# Side-chain changes in a minibinder against a Pseudomonas ArsR family regulator

The site on this ArsR family transcriptional regulator from Pseudomonas posed a problem of mixed chemistry. Its helices present leucine, valine and aromatic side chains alongside polar and charged ones, so a binder had to cover oily surface without stranding groups that need water or a hydrogen-bond partner.

Target sequence: MLPLTALANSDRLRLLYLLSQGERNGSDLESMLGIQQPTLSQHLTVLRREELVKTRREGRQVFNRISTPAALAVIQTLYDQFCAGEAP

Starting 66-residue minibinder: SKREEFKKRAIRALDEYMEKTGASAEEREEAFRVLMKILSLIFEVAEDDEDPEEAAKRVFGEPPQQ

Modelled complex:
Amino acid sequence: MLPLTALANSDRLRLLYLLSQGERNGSDLESMLGIQQPTLSQHLTVLRREELVKTRREGRQVFNRISTPAALAVIQTLYDQFCAGEAP
Amino acid sequence: SKREEFKKRAIRALDEYMEKTGASAEEREEAFRVLMKILSLIFEVAEDDEDPEEAAKRVFGEPPQQ
């Protein structure tokens, strides 16, 4: 049986990629990943604790973003180097 | 091993990207720490005997289906 960490890490990697494209609120992330709010919240909490994601508030909305340019660079480098064969 | 080769290729690619974008030494150090964290995630996602490159492609290259 696959460990739960492997399944969670897949979602977290996808979150990092999606956030590399721009800030997103929780509702957008739920729709894009097909996961529900409690699971999404747990992943974002882990990513914030790892200092990979930051949040900011704008009124009632909470926006998530990649925390630093260095983190963004890593995600973009990995995508471009190993995964871009799917994109143009 | 495939994991070590994948890691070395990722480090080299990151170094080139950071150089191209004019990153400071501090930004490069932070990027290395972040890279190690993300590689760990990729290595845990990889299936038995799966090339880590294939695992990364599977996760990053395919958007989740609704």
């Amino acid at each position: 049986m696959l460990p739960l960490t492997a399944l969670a890490n897949s979602d977290r990697l996808r979150l990092l990629y999606l956030l590399s494209q721009g800030e997103r609120n929780g509702s957008d992330l739920e729709s894009m990943l097909g996961i529900q709010q409690p699971t999404l919240s747990q992943h974002l909490t882990v990513l914030r604790r790892e200092e990979l994601v930051k949040t900011r508030r704008e009124g009632r909305q909470v926006f998530n973003r990649i925390s630093t340019p260095a983190a963004l660079a890593v995600i973009q480098t990995l995508y471009d180097q190993f995964c871009a064969g799917e994109a143009p | 091993s495939k994991r070590e080769e994948f890691k070395k290729r990722a480090i080299r690619a990151l170094d080139e990207y950071m150089e191209k974008t004019g990153a400071s030494a501090e930004e490069r150090e932070e990027a290395f720490r972040v890279l190690m964290k993300i590689l760990s995630l990729i290595f845990e996602v990889a299936e038995d005997d799966e090339d880590p490159e294939e695992a990364a492609k599977r996760v990053f290259g395919e958007p989740p289906q609704q």

All structures and outcomes here were computed, with predicted complexes judged at their interface, and none was measured.

The starting binder used three helices. Helix 1 lay against target Ala73, Val74, Thr77, Gln81 and Phe82. Helix 2 ran from target Thr68 and Glu50 past Leu78 to Leu13 and Asn9, while helix 3 met target Leu13, Arg14, Tyr17 and the stretch from Tyr79 to Cys83. Each variant was made from the running best, initially this design, and compared with it.

## Phe6→Tyr and Ala13→Leu

Under Phe6→Tyr and Ala13→Leu, the predicted affinity moved downward. Both binder positions lie in helix 1, and both kept their partners: residue 6 packed against target Phe82, and residue 13 against target Gln81. The added hydroxyl and larger aliphatic group thus found nothing new to touch. The contacts did not explain the decline, and the pair was dropped.

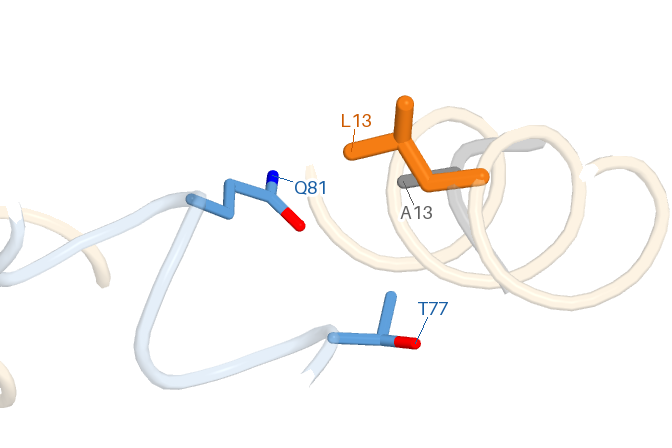
Ala13→Leu beside target Thr77 and Gln81, with the old side chain gray, the new one orange and target residues blue. These views use one predicted model apiece and draw its polar contacts as dashes; the discussion ignores those that don't recur across predictions.

## Glu62→Tyr

With Glu62→Tyr, the modelled interface became neither stronger nor weaker. In binder helix 3, the glutamate had only grazed target Arg14. Tyrosine packed against Arg14 and Met32 and hydrogen-bonded to the Met32 backbone, while binder Ile38 lost touch with target Val74. The new contacts brought no net benefit, so Glu62 stayed.

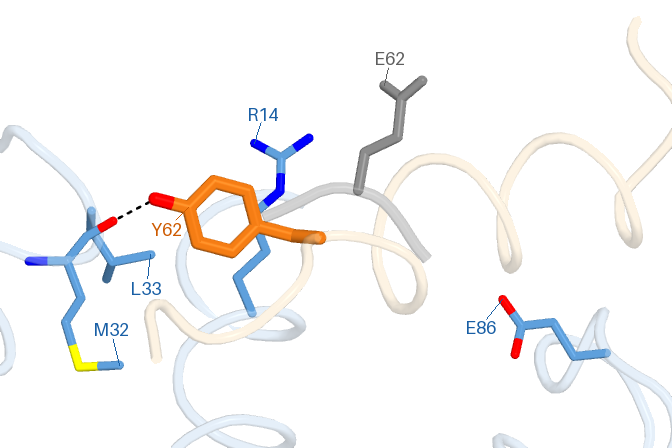
Glu62→Tyr with target Arg14, Met32, Leu33 and Glu86.

## Lys37→Glu and Ile38→Val

The Lys37→Glu, Ile38→Val form was predicted to grip the target less tightly. Binder Lys37, in helix 2, had made a salt bridge with target Glu50 and a hydrogen bond to its backbone. Glutamate made neither and touched target Leu4 instead. Val38 kept target Val74 and Leu78 but traded Leu16 for Leu13, and binder Glu30 lost target Thr68. Reversing the charge near Glu50 was a plausible cost, although the shorter residue 38 may have contributed. Neither change was kept.

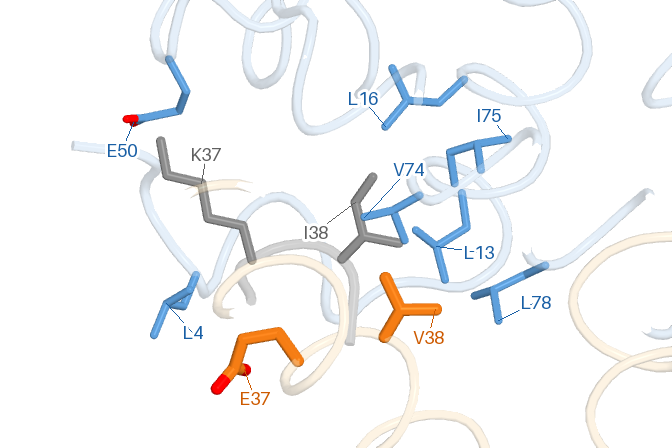
Lys37→Glu and Ile38→Val among target Leu4, Leu13, Leu16, Glu50, Val74, Ile75 and Leu78.

## Ile38→Val and Leu41→Gln

Relative to the running best, Ile38→Val with Leu41→Gln reduced predicted binding. Val38 again fell short of target Leu16. A turn further along helix 2, Leu41 had covered target Asn9 and Leu13, whereas glutamine kept only Leu13. Binder Ile42 also lost its contact with that leucine. Less carbon and a new polar amide probably suited this oily patch poorly, and the variant was set aside.

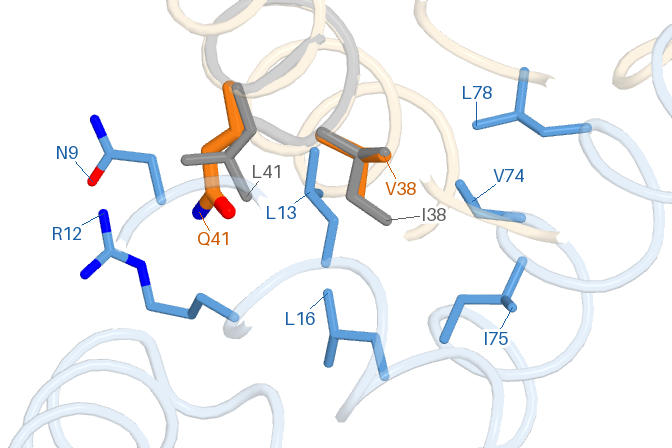
Ile38→Val and Leu41→Gln with target Asn9, Arg12, Leu13, Leu16, Val74, Ile75 and Leu78.

## Leu35→Trp and Glu44→Val

For Leu35→Trp with Glu44→Val, the computed verdict was a severely impaired binder. In helix 2, Leu35 had rested against target Val74 and Leu78, and Glu44 had hydrogen-bonded to target Asn9. The variant could not be placed reliably on the target, so its contacts were unknown. An indole may have been too bulky at position 35, and valine has no side-chain group for hydrogen bonding, but the two effects could not be separated. Both changes were discarded.

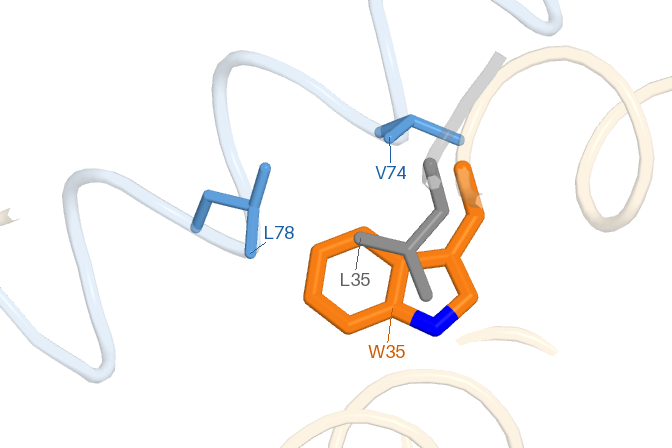
Leu35→Trp with target Val74 and Leu78.

## Ala31→Arg and Lys57→Leu

Ala31→Arg together with Lys57→Leu lowered the expected affinity. Binder Ala31, in helix 2, had just brushed target Ala70 and Val74, and arginine packed against Ala70. In helix 3, leucine kept the lysine's contact with target Cys83 but exchanged Phe82 for Glu86. Binder Glu30 also lost target Thr68, and Ile38 lost target Leu16, suggesting that helix 2 sat less snugly. The running best stood.

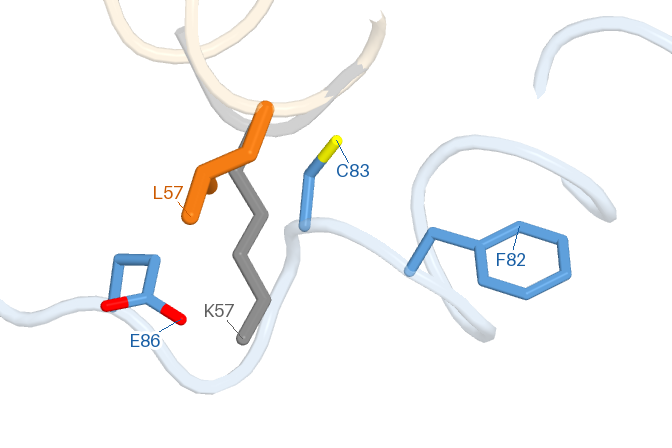
Lys57→Leu near target Phe82, Cys83 and Glu86.

## Glu62→Arg

Glu62→Arg left the predicted strength of the interface essentially unchanged. The binder's glutamate had been at the fringe of target Arg14, and arginine found no lasting partner. With acidic, basic and aromatic residues all faring alike, position 62 appeared to matter little. The change was not adopted.

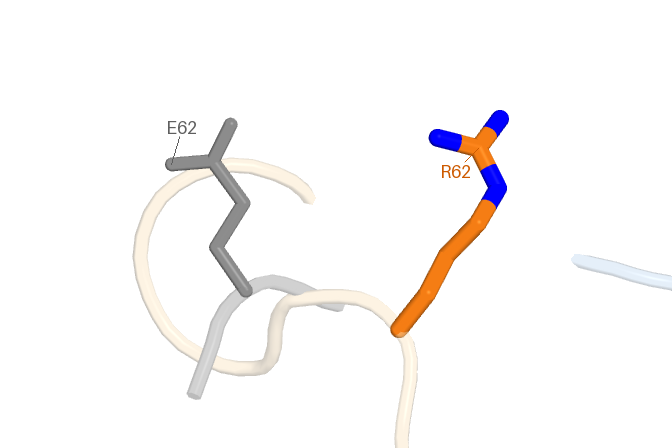
Glu62→Arg, with the old binder laid onto the new pose and no target residue near enough to draw.

## Phe60→Trp

The Phe60→Trp form gripped the target more tightly in the prediction. Binder Phe60, in helix 3, had sat among target Leu13, Tyr17, Tyr79 and Cys83. Tryptophan kept these, reached Ile75 and Leu78, and hydrogen-bonded to the backbone of Leu13. Binder Val59 also came to pack against target Arg14, while Ile38 lost target Val74.

The larger ring probably filled the hydrophobic pocket better, and its NH offered a donor that phenylalanine lacks. This single change became the running best.

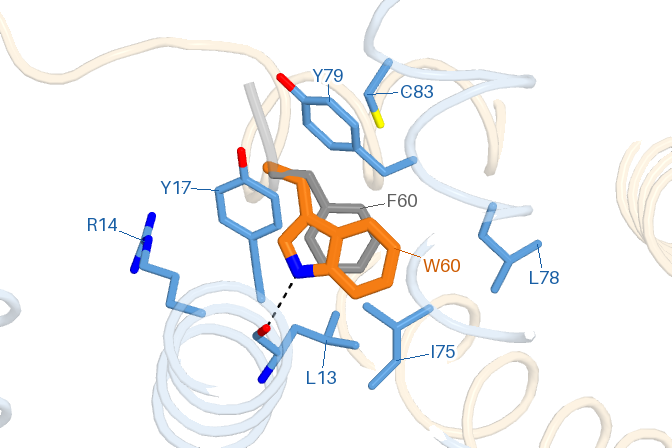
Phe60→Trp among target Leu13, Arg14, Tyr17, Ile75, Leu78, Tyr79 and Cys83.

## Glu30→Met

Glu30→Met did essentially nothing to predicted binding. Early in binder helix 2, the glutamate had hydrogen-bonded to target Thr68 and packed against Thr68 and Ala70. Methionine kept only Ala70. The hydrogen bond was apparently dispensable, perhaps because water competed for it, so its loss in earlier variants was unlikely to explain their decline alone. Glu30 remained.

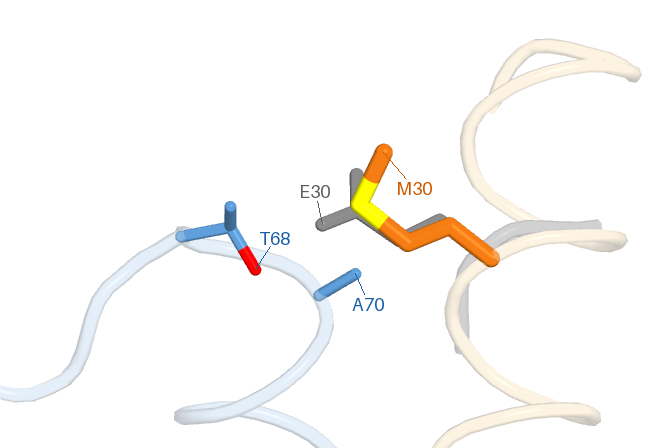
Glu30→Met beside target Thr68 and Ala70.

## Leu41→Met and Pro63→Ile

The computed verdict on Leu41→Met with Pro63→Ile was an improved binder. In helix 2, methionine kept the leucine's contacts with target Asn9 and Leu13 and extended to Arg12 and Leu16. In helix 3, Pro63 had made no consistent contact, whereas isoleucine packed against target Arg14, Tyr17 and Leu18. Binder Val59 gained a backbone hydrogen bond to Arg14 as well.

Both changes laid more nonpolar surface against the same target helix, which plausibly explained the gain, though neither was tested alone. Both joined Trp60 in the running best.

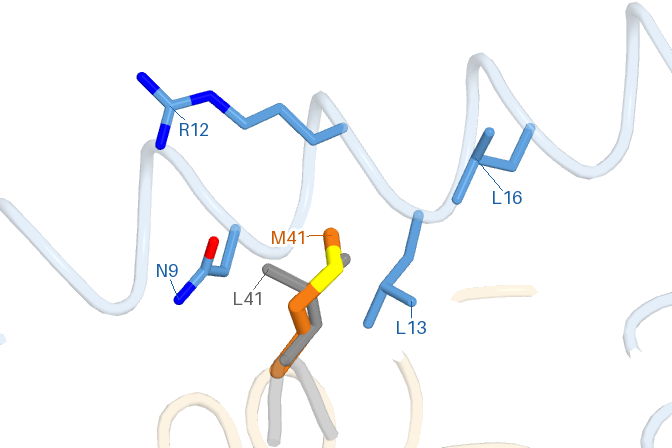
Leu41→Met with target Asn9, Arg12, Leu13 and Leu16.

## Lys37→Phe and Ile38→Pro

Under Lys37→Phe and Ile38→Pro, the modelled affinity fell. Binder Phe37 packed against target Glu50 and Leu52 but could not replace the lysine's salt bridge or hydrogen bond. Pro38 kept target Ile75 and Leu78 and lost Leu16. Proline also lacks the backbone NH needed within a helix, and a distorted helix 2 might explain why binder Val34 lost target Leu52 and Met41 lost target Arg12. The pair was rejected.

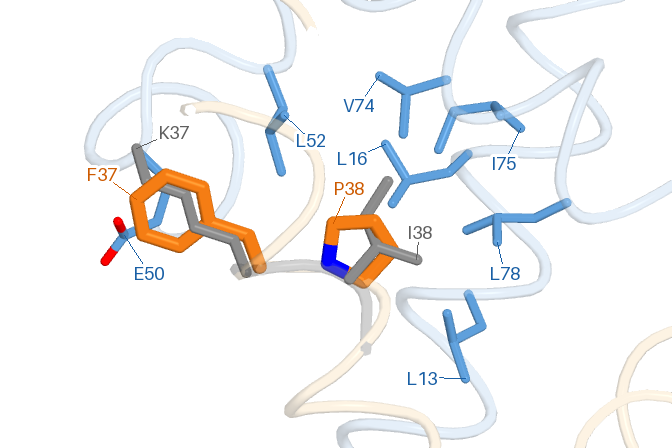
Lys37→Phe and Ile38→Pro with target Leu13, Leu16, Glu50, Leu52, Val74, Ile75 and Leu78.

## Phe6→Ile and Leu35→Ile

With Phe6→Ile and Leu35→Ile, the interface was predicted to be about as strong as before. Binder Ile6 still met target Phe82, and Ile35 still met target Val74 and Leu78. Binder Arg9 and Ala10 left Phe82, but Arg9 hydrogen-bonded to target Gln81 and binder Leu39 reached Leu78. Position 6 therefore seemed not to require a ring, and position 35 accepted an isomer of leucine. Neither change was carried forward.

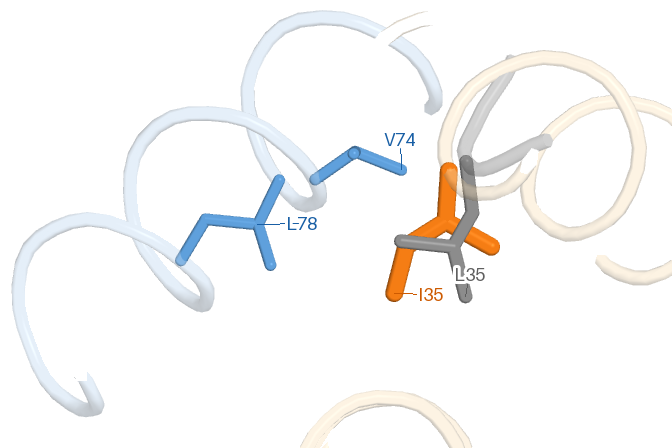
Leu35→Ile against target Val74 and Leu78.

## Leu35→Val and Val45→Gln

The form carrying Leu35→Val and Val45→Gln was expected to hold the target less tightly. Binder Val35 still touched target Val74 and Leu78. Late in helix 2, Val45 had packed against target Asn9 and Ser10, while glutamine packed against Ala6, Asn9 and Leu13 and hydrogen-bonded to Ser10. The contacts alone did not explain the decline; looser packing at 35 or the cost of stripping water from the amide were possibilities. Both were dropped.

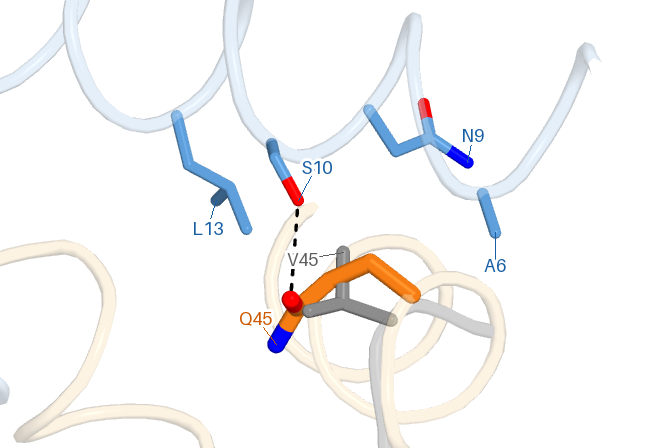
Val45→Gln near target Ala6, Asn9, Ser10 and Leu13.

## Ile42→Trp

Ile42→Trp reduced computed binding relative to the running best. In binder helix 2, the isoleucine had packed against target Leu13. Tryptophan kept that contact and added Leu78, but binder Lys57 lost target Cys83. Binder Trp60 already touched both leucines, so another indole may have crowded the space. Ile42 was retained.

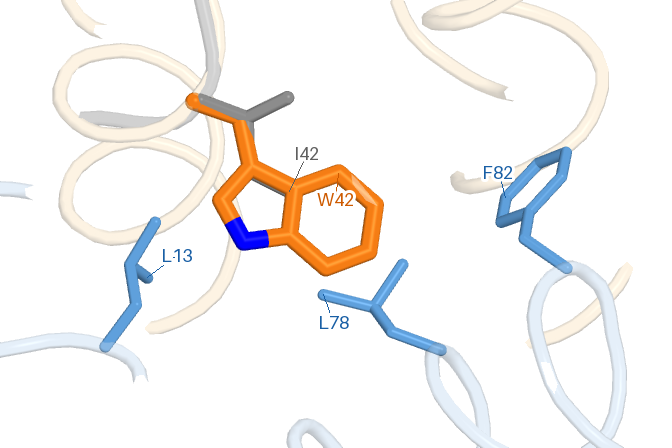
Ile42→Trp with target Leu13, Leu78 and Phe82.

## Arg9→Gln and Trp60→Asp

Arg9→Gln with Trp60→Asp gave a binder predicted to be greatly impaired. In helix 1, Gln9 packed against target Phe82 as the arginine had. Asp60, however, held no stable contact, giving up the tryptophan's pocket and its hydrogen bond to the target Leu13 backbone. The binder shifted, with Met41 now touching target Val46 and Leu47. A small, charged group in place of the indole was the likelier cause, though it was not tested alone. The variant was discarded.

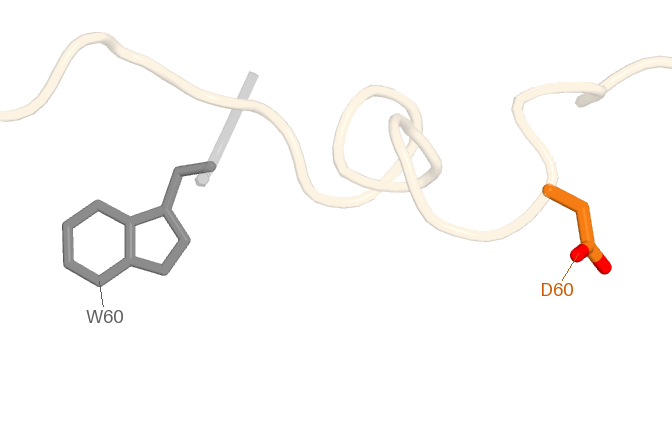
Trp60→Asp, with the old binder laid onto the new pose and no target residue within drawing range.

## Tyr17→Arg and Pro64→Ala

Under Tyr17→Arg and Pro64→Ala, the predicted affinity moved upward. The binder's Tyr17, in helix 1, had packed only against target Ala73. Arginine kept that contact, packed against and hydrogen-bonded to Gln76, and formed a salt bridge with Asp80. In helix 3, Pro64 had skimmed target Met32 and Leu33, whereas alanine settled against Tyr79.

A long, positive side chain suited the polar face of this target helix, and removing proline may have let the binder's tail lie more favorably. The credit could not be divided, and both changes were kept.

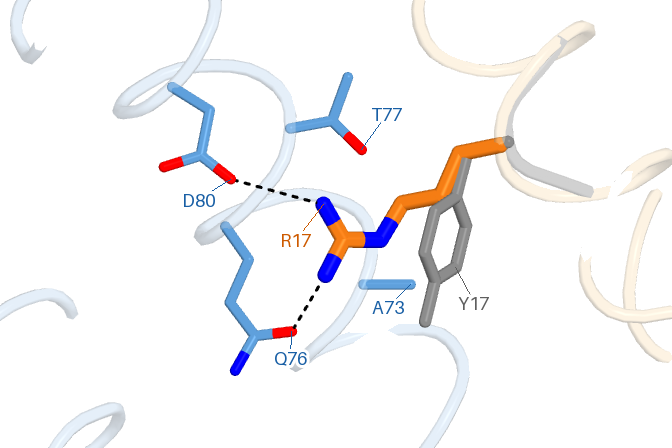
Binder Tyr17→Arg with target Ala73, Gln76, Thr77 and Asp80.

## What this target wants from a binder

The best design overall carried Tyr17→Arg, Leu41→Met, Phe60→Trp, Pro63→Ile and Pro64→Ala. It was predicted to bind far better than the starting design, with a confidently modelled interface.

Final sequence: SKREEFKKRAIRALDERMEKTGASAEEREEAFRVLMKILSMIFEVAEDDEDPEEAAKRVWGEIAQQ

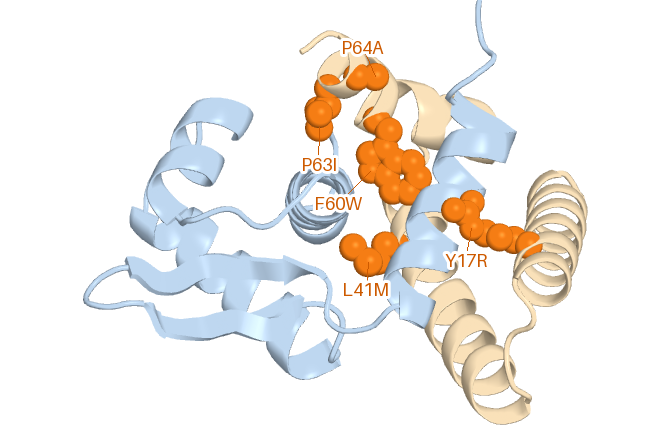
The final complex, with the target pale blue, the binder pale orange and side chains that differ from the start as orange spheres.

The predictions favored a hydrophobic center anchored by binder Trp60, which packed among target Leu13, Tyr17, Leu78, Tyr79 and Cys83 and bonded to the Leu13 backbone. It was the only gain traced to a single change. Around it, they favored medium-sized nonpolar binder residues: leucine or isoleucine at 35, isoleucine at 38 and 42, and, as a pair, Met41 and Ile63 along the target helix bearing Leu13.

At the edges, the favored design set positive charges against target acids, with Lys37 at Glu50 and Arg17 at Asp80, the latter introduced together with Ala64. Binder positions 6, 30 and 62 tolerated some substitution without predicted gain.

The predictions argued against tryptophan at binder position 42. Less directly, because the changes came in pairs, they disfavored tryptophan at 35, valine or proline at 38, glutamine at 41 or 45, loss of Lys37 and, most sharply, aspartate at 60. Extra contacts did not by themselves raise predicted affinity; size and polarity apparently had to match the local surface.